# Minibinder design against a Bacillales prophage protein

Target, a prophage protein from Bacillales: MKRGIQFEVPNEWGSHLGEALKPFNISNFDWYNGGEEAYRLTEGVMEPLFHGEMYGMKGEDLSKILQSTFSYIIFADFKAYPQGESTKDVLTYEEFLNSQCQLIVLVVDSSYVAVYCKDTEMLNLIYQNAVEKRYEKVKYITNENDTRTKLSAW

Starting binder: RNEERLHFLGKLVEAAEDSPPEAQRLLRQQEALYREVMAEAAGTDDEDEKARLLDEARAIYREMNYKYAQIIYRRQQ

Folding the sequences together gives this model.
């Protein structure tokens, strides 16, 4: 009874979250933005990675940011909905299951990544990708081992 | 919620312990200021003054994250 996957990405600047989510087609979804603390370098100047896109982001924009931008993400709370659906926060696993949300990605403390997804085949692909990228402490989140009380990076 | 942020700030400062001494000192100063502002907000009954103090705390918190990101970048170079 797999809920998700967790792993640790390197504590360094790069594009680790985009690389970790590569099997998932970010651009095909609309995204709820639950908040973030993240930075980018643009021509040597450090600036916020996001421009205050509270509550909603288009998947094409998020995909470009995560996959093509040299960045450092300290916290992130992003929740994927089928395109055209209203995005909203979901805070419990039961709420997640009862919503249109398909995937949740949470980044805490720069390196700790958790991904919840309704599609078990997609979870297996993300797991395989994490192993191939040699991320640390890759494991499934299950009904039995999930200690998270809130599906939030905050 | 605010207690979780205080705990987390402590972890950020500890994670930076092998950084240049000046950077460590600045982060510890900001952590101390954040804790002071949050304590003042907790003791304030006036909703407008509490909101102002919480906005000030958020600004300190964002600046700490910014400095931490700079520390990590410089180490990576």
């Amino acid at each position: 009874m797999k809920r998700g996957i967790q792993f640790e990405v390197p504590n360094e600047w790069g594009s680790h979250l985009g690389e970790a989510l590569k099997p998932f087609n970010i651009s095909n979804f609309d995204w709820y933005n639950g908040g973030e603390e993240a930075y980018r370098l643009t021509e040597g100047v450090m600036e916020p990675l996001f421009h205050g896109e509270m509550y909603g982001m288009k998947g094409e924009d998020l995909s470009k940011i995560l996959q093509s931008t040299f960045s450092y993400i300290i916290f992130a709370d992003f929740k994927a909905y089928p395109q055209g659906e209203s995005t909203k926060d979901v805070l419990t696993y039961e709420e997640f299951l009862n919503s249109q949300c398909q995937l949740i990605v949470l980044v805490v403390d720069s390196s700790y990544v958790a991904v919840y997804c309704k599609d078990t085949e997609m979870l297996n692909l993300i797991y395989q990708n994490a192993v191939e990228k040699r991320y640390e402490k890759v494991k499934y989140i299950t009904n039995e081992n999930d200690t998270r009380t809130k599906l939030s990076a905050w | 919620r605010n207690e979780e942020r205080l705990h987390f700030l402590g972890k950020l400062v500890e994670a930076a312990e092998d950084s240049p001494p000046e950077a460590q000192r600045l982060l510890r100063q900001q952590e101390a200021l954040y804790r002071e502002v949050m304590a003042e907000a907790a003791g304030t009954d006036d909703e407008d003054e509490k909101a102002r103090l919480l906005d000030e705390a958020r600004a300190i918190y964002r600046e700490m994250n910014y400095k931490y990101a700079q520390i990590i970048y410089r180490r990576q170079q």

All structures and outcomes here are computed predictions rather than measurements, and real binding may differ.

## Helices 1 and 3

The first candidate swaps binder Tyr66 to His, in helix 3, and performs about the same in silico. Both rings rest against target Tyr39 and Met46, and an added backbone hydrogen bond to Tyr39 brings no evident benefit. The starting design remains the reference, the best design so far and the basis for the next candidate.

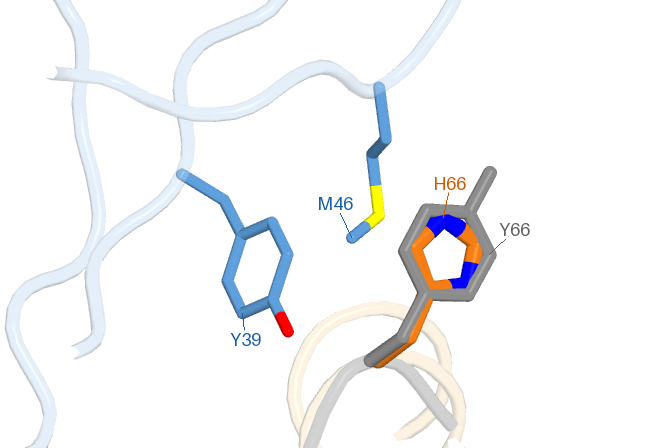
Tyr66 to His, with the old side chain in gray, the new one in orange, and target Tyr39 and Met46 in blue. Dashes in these pictures mark polar contacts in a single prediction; the text follows the consensus of the predictions, so the two can differ.

Swapping Phe8 to Arg and Lys11 to Arg, both in helix 1, gives a better predicted binder. Position 8 keeps target Phe75 and trades contact with Asp109 for Trp154 and a hydrogen bond to the Ala153 backbone. Where Lys11 had no steady partner, Arg11 forms a salt bridge with target Asp109. Either polar link could explain the gain, and both swaps enter the reference.

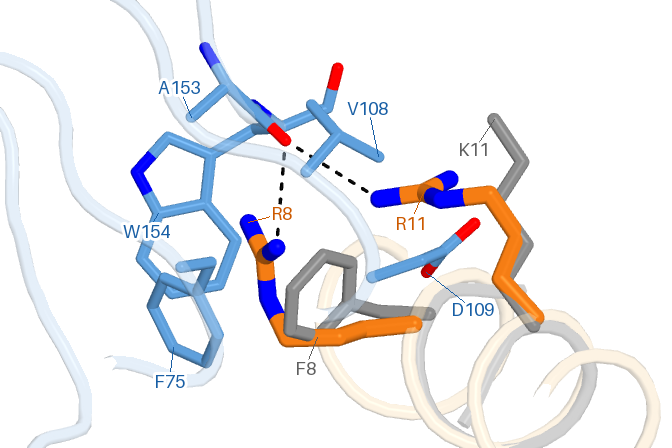
Phe8 to Arg and Lys11 to Arg, with the old binder overlaid on the new pose, near target Phe75, Asp109, Ala153 and Trp154.

Gln70 to Glu, in helix 3, is predicted to stabilize the complex. Both side chains lie against target Met46, so the contacts do not explain why the negative charge helps. Glu70 is carried forward.

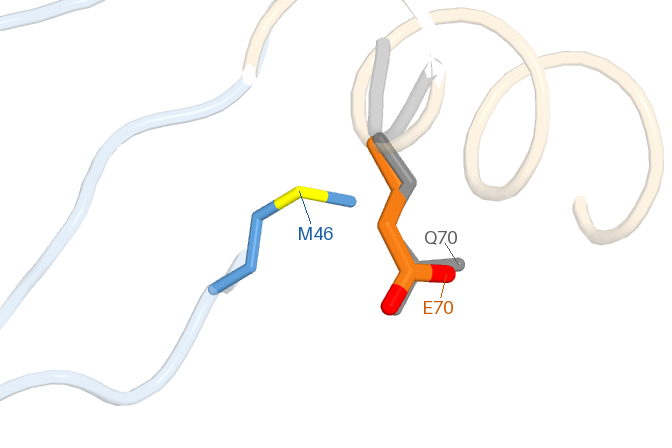
Gln70 to Glu beside target Met46.

With Ala69 to Leu, the candidate underperforms badly in silico. Leucine retains alanine's backbone hydrogen bond to target Trp13 and its contacts with Tyr39, Met46 and Tyr72, and also presses on Trp13. Binder Arg62 and Tyr66 lose their backbone hydrogen bonds to target Tyr39, suggesting that the extra bulk displaces the helix.

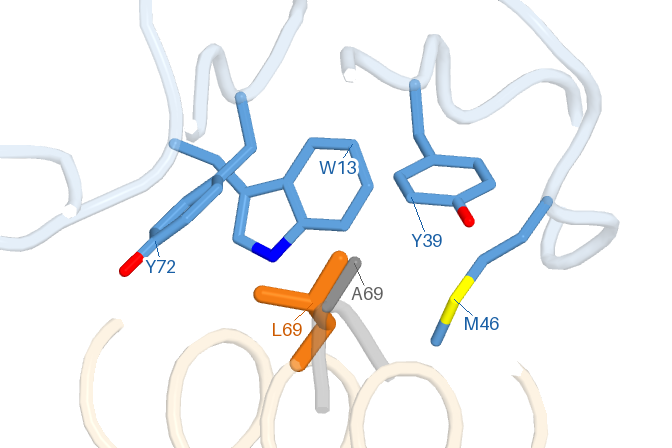
Ala69 to Leu among target Trp13, Tyr39, Met46 and Tyr72.

Pairing Glu70 to Asp with Ile72 to Leu yields a poorer predicted binder. Asp70 still meets target Met46, while Leu72 adds Glu12 to isoleucine's contacts with Asn11, Trp13 and Tyr72. Hydrogen bonds rearrange elsewhere, with those to target Ala153 and Tyr39 giving way to others at Ser110 and Glu37. Either swap may alter how the binder sits.

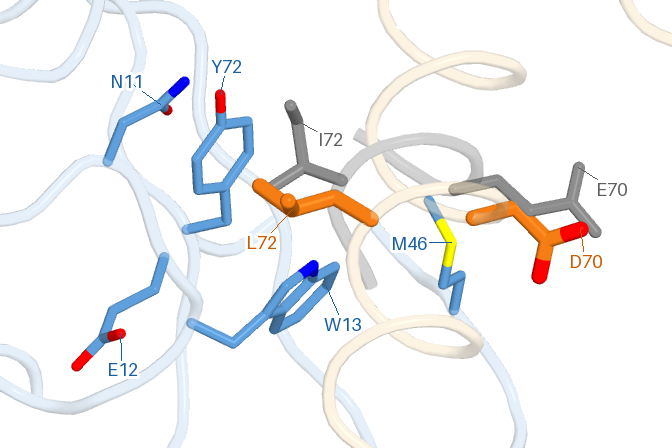
Glu70 to Asp and Ile72 to Leu near target Asn11, Glu12, Trp13, Met46 and Tyr72.

Back in helix 1, Arg8 to Val is expected to destabilize the complex. Valine only grazes target Asp109, giving up arginine's contact with Phe75 and hydrogen bond to the Ala153 backbone. It probably lacks the reach this site needs, and its side chain cannot donate a hydrogen bond.

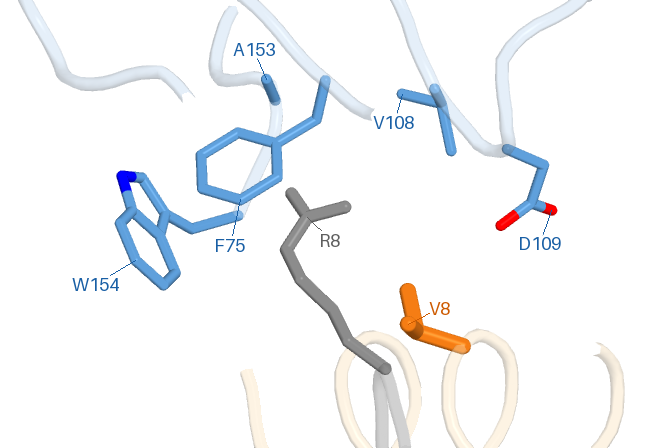
Arg8 to Val near target Phe75, Val108, Asp109, Ala153 and Trp154.

## The patch around target Trp13

Tyr73 to Ser underperforms the reference in silico. The binder's tyrosine spans target Trp13, Leu41 and Phe70, whereas serine reaches only Trp13, likely leaving part of this hydrophobic patch uncovered.

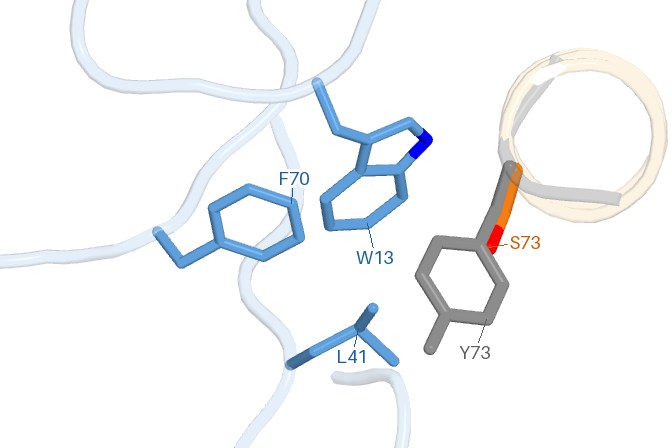
Tyr73 to Ser facing target Trp13, Leu41 and Phe70.

A candidate combining Tyr66 to His and Tyr73 to Leu is a poorer predicted binder. Leu73 keeps the same target partners, but His66 lacks the hydrogen bond that Tyr66 makes to the target Met46 backbone in the current reference. Binder Arg8 also loses its bond to target Ala153. Since His66 was neutral earlier, the missing ring at 73 is a plausible cause, though it is not isolated here.

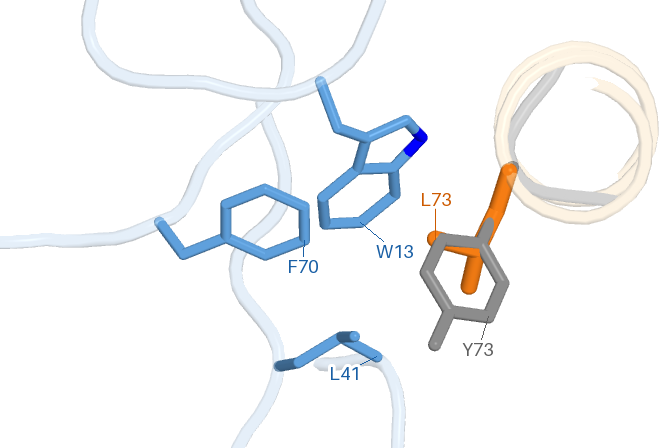
Tyr73 to Leu facing target Trp13, Leu41 and Phe70.

The swap of binder Ile72 to Lys is predicted to destabilize the complex severely. Lysine stays near target Asn11 and Tyr72 but loses Trp13. A flexible, charged chain seems a weak substitute for a branched hydrocarbon between these aromatic rings.

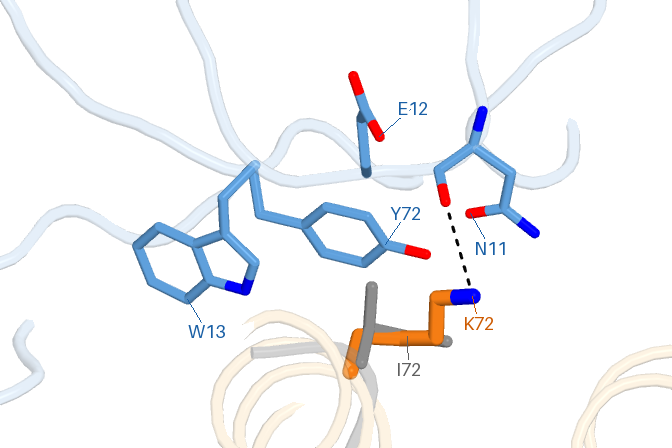
Ile72 to Lys near target Asn11, Glu12, Trp13 and Tyr72.

## Helix 3 along the target's strands

Together, Arg1 to Ile and Arg62 to Asp underperform in silico. At the binder's N-terminus, Ile1 gives up contact with target Trp154 and a hydrogen bond to the Gly34 backbone. Position 62 loses its backbone hydrogen bond to target Tyr39 and brings a negative charge close to Glu37. Repulsion and lost contacts may both contribute.

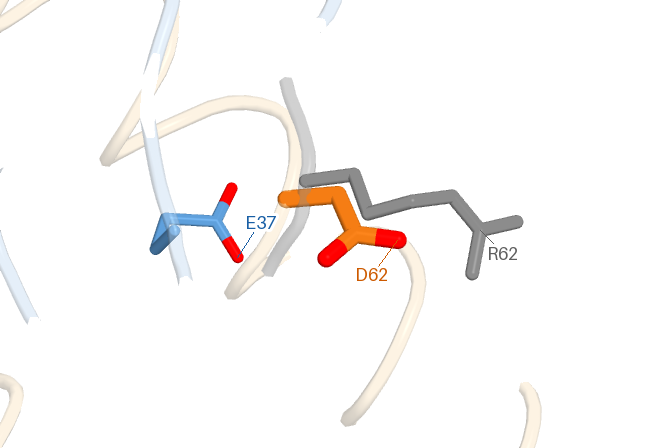
Arg62 to Asp beside target Glu37.

Asn65 to Trp with Tyr73 to Phe makes a far poorer predicted binder. Phe73 preserves the contacts with target Trp13, Leu41 and Phe70, while Trp65 keeps Ile74 but loses Glu37. The backbone hydrogen bonds to target Tyr39 also disappear. Crowding at 65 looks the likelier cause, but the two effects cannot be separated.

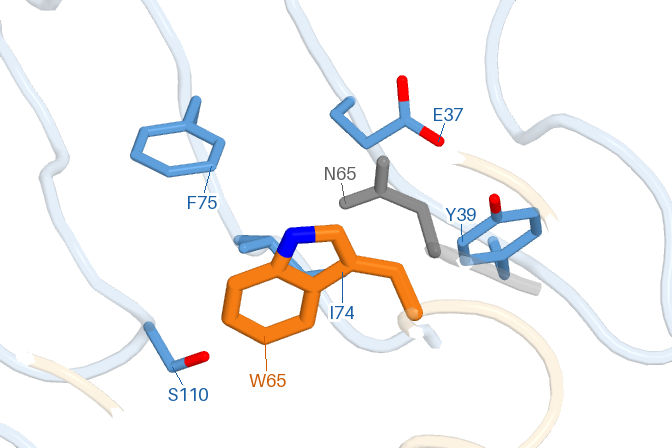
Asn65 to Trp among target Glu37, Tyr39, Ile74, Phe75 and Ser110.

On its own, Asn65 to Lys underperforms by a wide margin in silico. Asparagine nestles against target Glu37 and Ile74, while lysine merely brushes Ile74 and forms no salt bridge with Glu37. Binder Arg62 and Tyr66 each lose a hydrogen bond, so the longer chain may disturb the local fit.

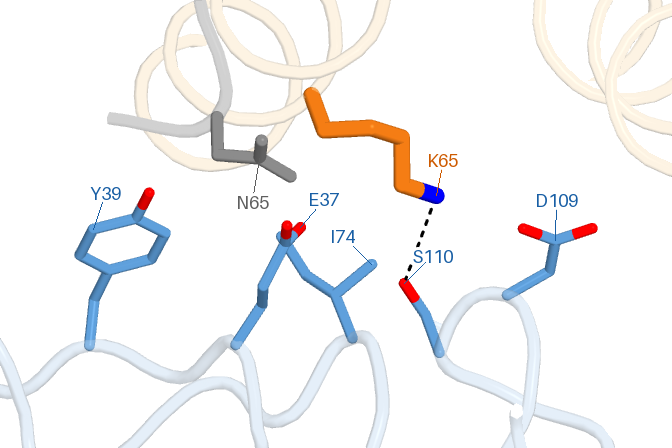
Asn65 to Lys among target Glu37, Tyr39, Ile74, Asp109 and Ser110.

Changing Tyr66 to Arg is predicted to destabilize the complex. Arginine still lies against target Tyr39 and Met46, without tyrosine's hydrogen bonds to either. It also replaces a ring with a flexible, charged chain, which may suit these largely nonpolar neighbors less well.

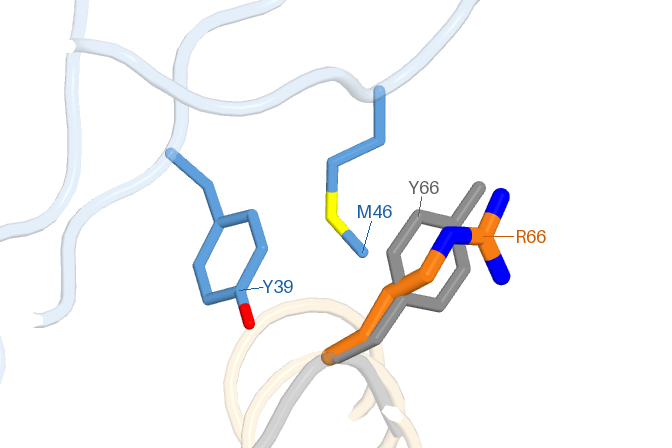
Tyr66 to Arg beside target Tyr39 and Met46.

The candidate carrying Arg11 to Val and Asn65 to Ser is a much poorer predicted binder. In helix 1, Val11 touches target Asp109 but cannot keep the salt bridge. Ser65 retains target Glu37 and exchanges Ile74 for Tyr39. Either loss could account for the drop.

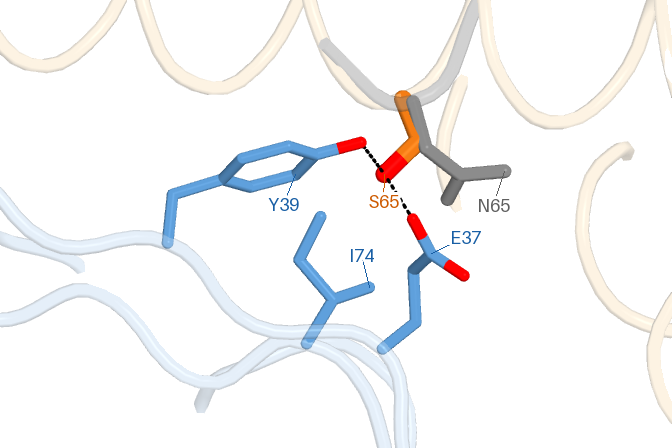
Asn65 to Ser near target Glu37, Tyr39 and Ile74.

Tyr66 to Phe outperforms the reference in silico. The ring still sits on target Tyr39 and Met46, although both hydrogen bonds are gone. Those bonds thus appear dispensable, and arginine's result more likely reflects its charge or missing ring. Phe66 joins the reference.

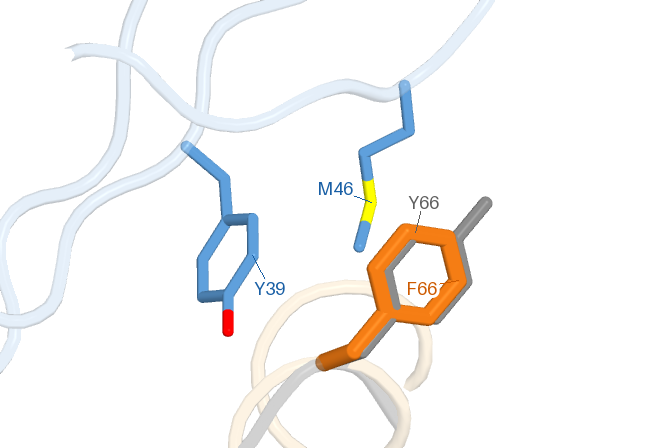
Tyr66 to Phe beside target Tyr39 and Met46.

Ala69 to Leu, now tried alongside Phe66, is predicted to destabilize the complex greatly. Leucine again adds packing against target Trp13. This time helix 1 rearranges its contacts, with binder Arg5 and Arg8 leaving target Trp154, which again suggests too little room at 69.

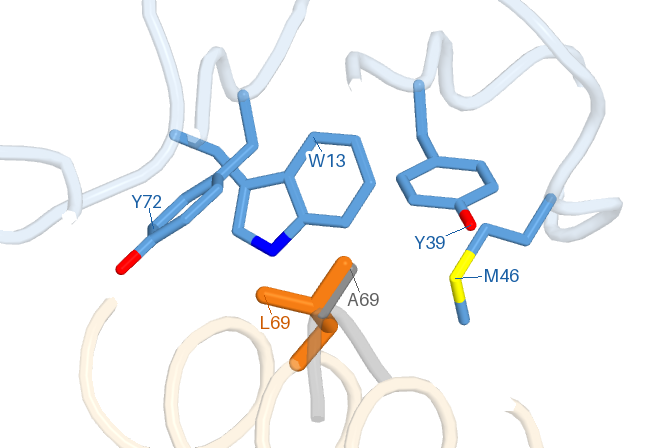
Ala69 to Leu surrounded by target Trp13, Tyr39, Met46 and Tyr72.

Swapping Asn65 to Val produces a far poorer predicted binder. Like serine, valine contacts target Glu37 and Tyr39 but loses Ile74, and binder Arg62 loses its backbone hydrogen bond to target Tyr39. Asparagine's particular shape and polarity may be what lets this stretch of helix settle.

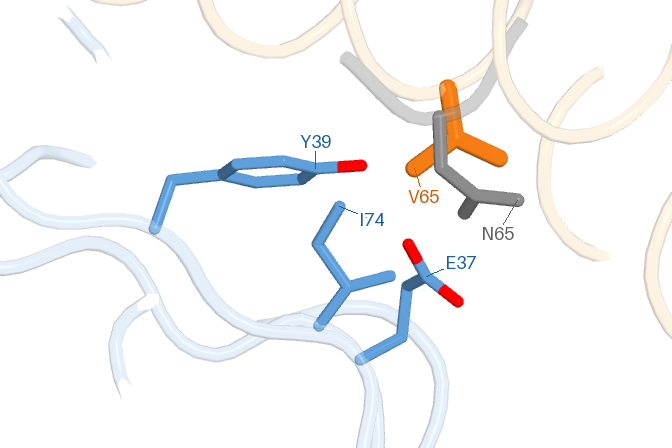
Asn65 to Val near target Glu37, Tyr39 and Ile74.

## The whole interface

The best design carries Phe8 to Arg, Lys11 to Arg, Tyr66 to Phe and Gln70 to Glu. It is a far better predicted binder than the starting design, and its interface is modelled with confidence.

Final binder: RNEERLHRLGRLVEAAEDSPPEAQRLLRQQEALYREVMAEAAGTDDEDEKARLLDEARAIYREMNFKYAEIIYRRQQ

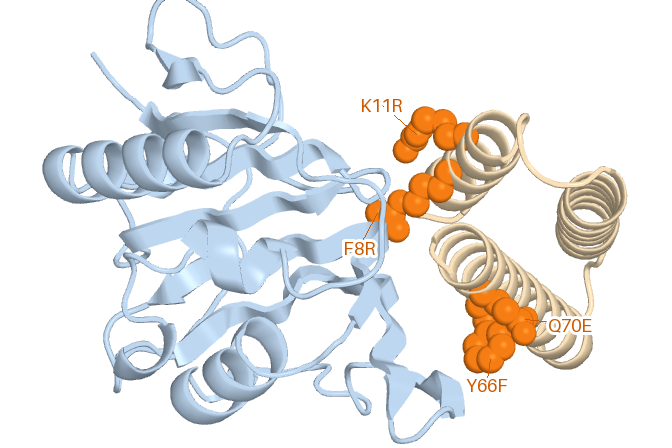
The final complex, with the target in pale blue, the binder in pale orange and the side chains that differ from the start as orange spheres.

The predictions favor a closely seated helix 3, with Asn65 against target Glu37 and Ile74 and a small Ala69 among Tyr39, Met46 and Tyr72. They prefer an aromatic ring at binder position 66, with phenylalanine the best of those tried, and glutamate at 70 for reasons that remain unclear. Around target Trp13, they favor the binder's hydrophobic Ile72 and aromatic Tyr73. In helix 1, long arginines at 8 and 11 reach the target's Ala153 backbone and Asp109, respectively, while Arg62 in helix 3 pairs with target Glu37.

The largest predicted penalties accompany bulk at binder position 69, lysine at 72 and every tested replacement of Asn65. Short side chains at 8 or 73 and arginine at 66 are also disfavored. An acid at 62 and loss of the salt bridge at 11 look worth avoiding too, though each was tested only alongside another swap.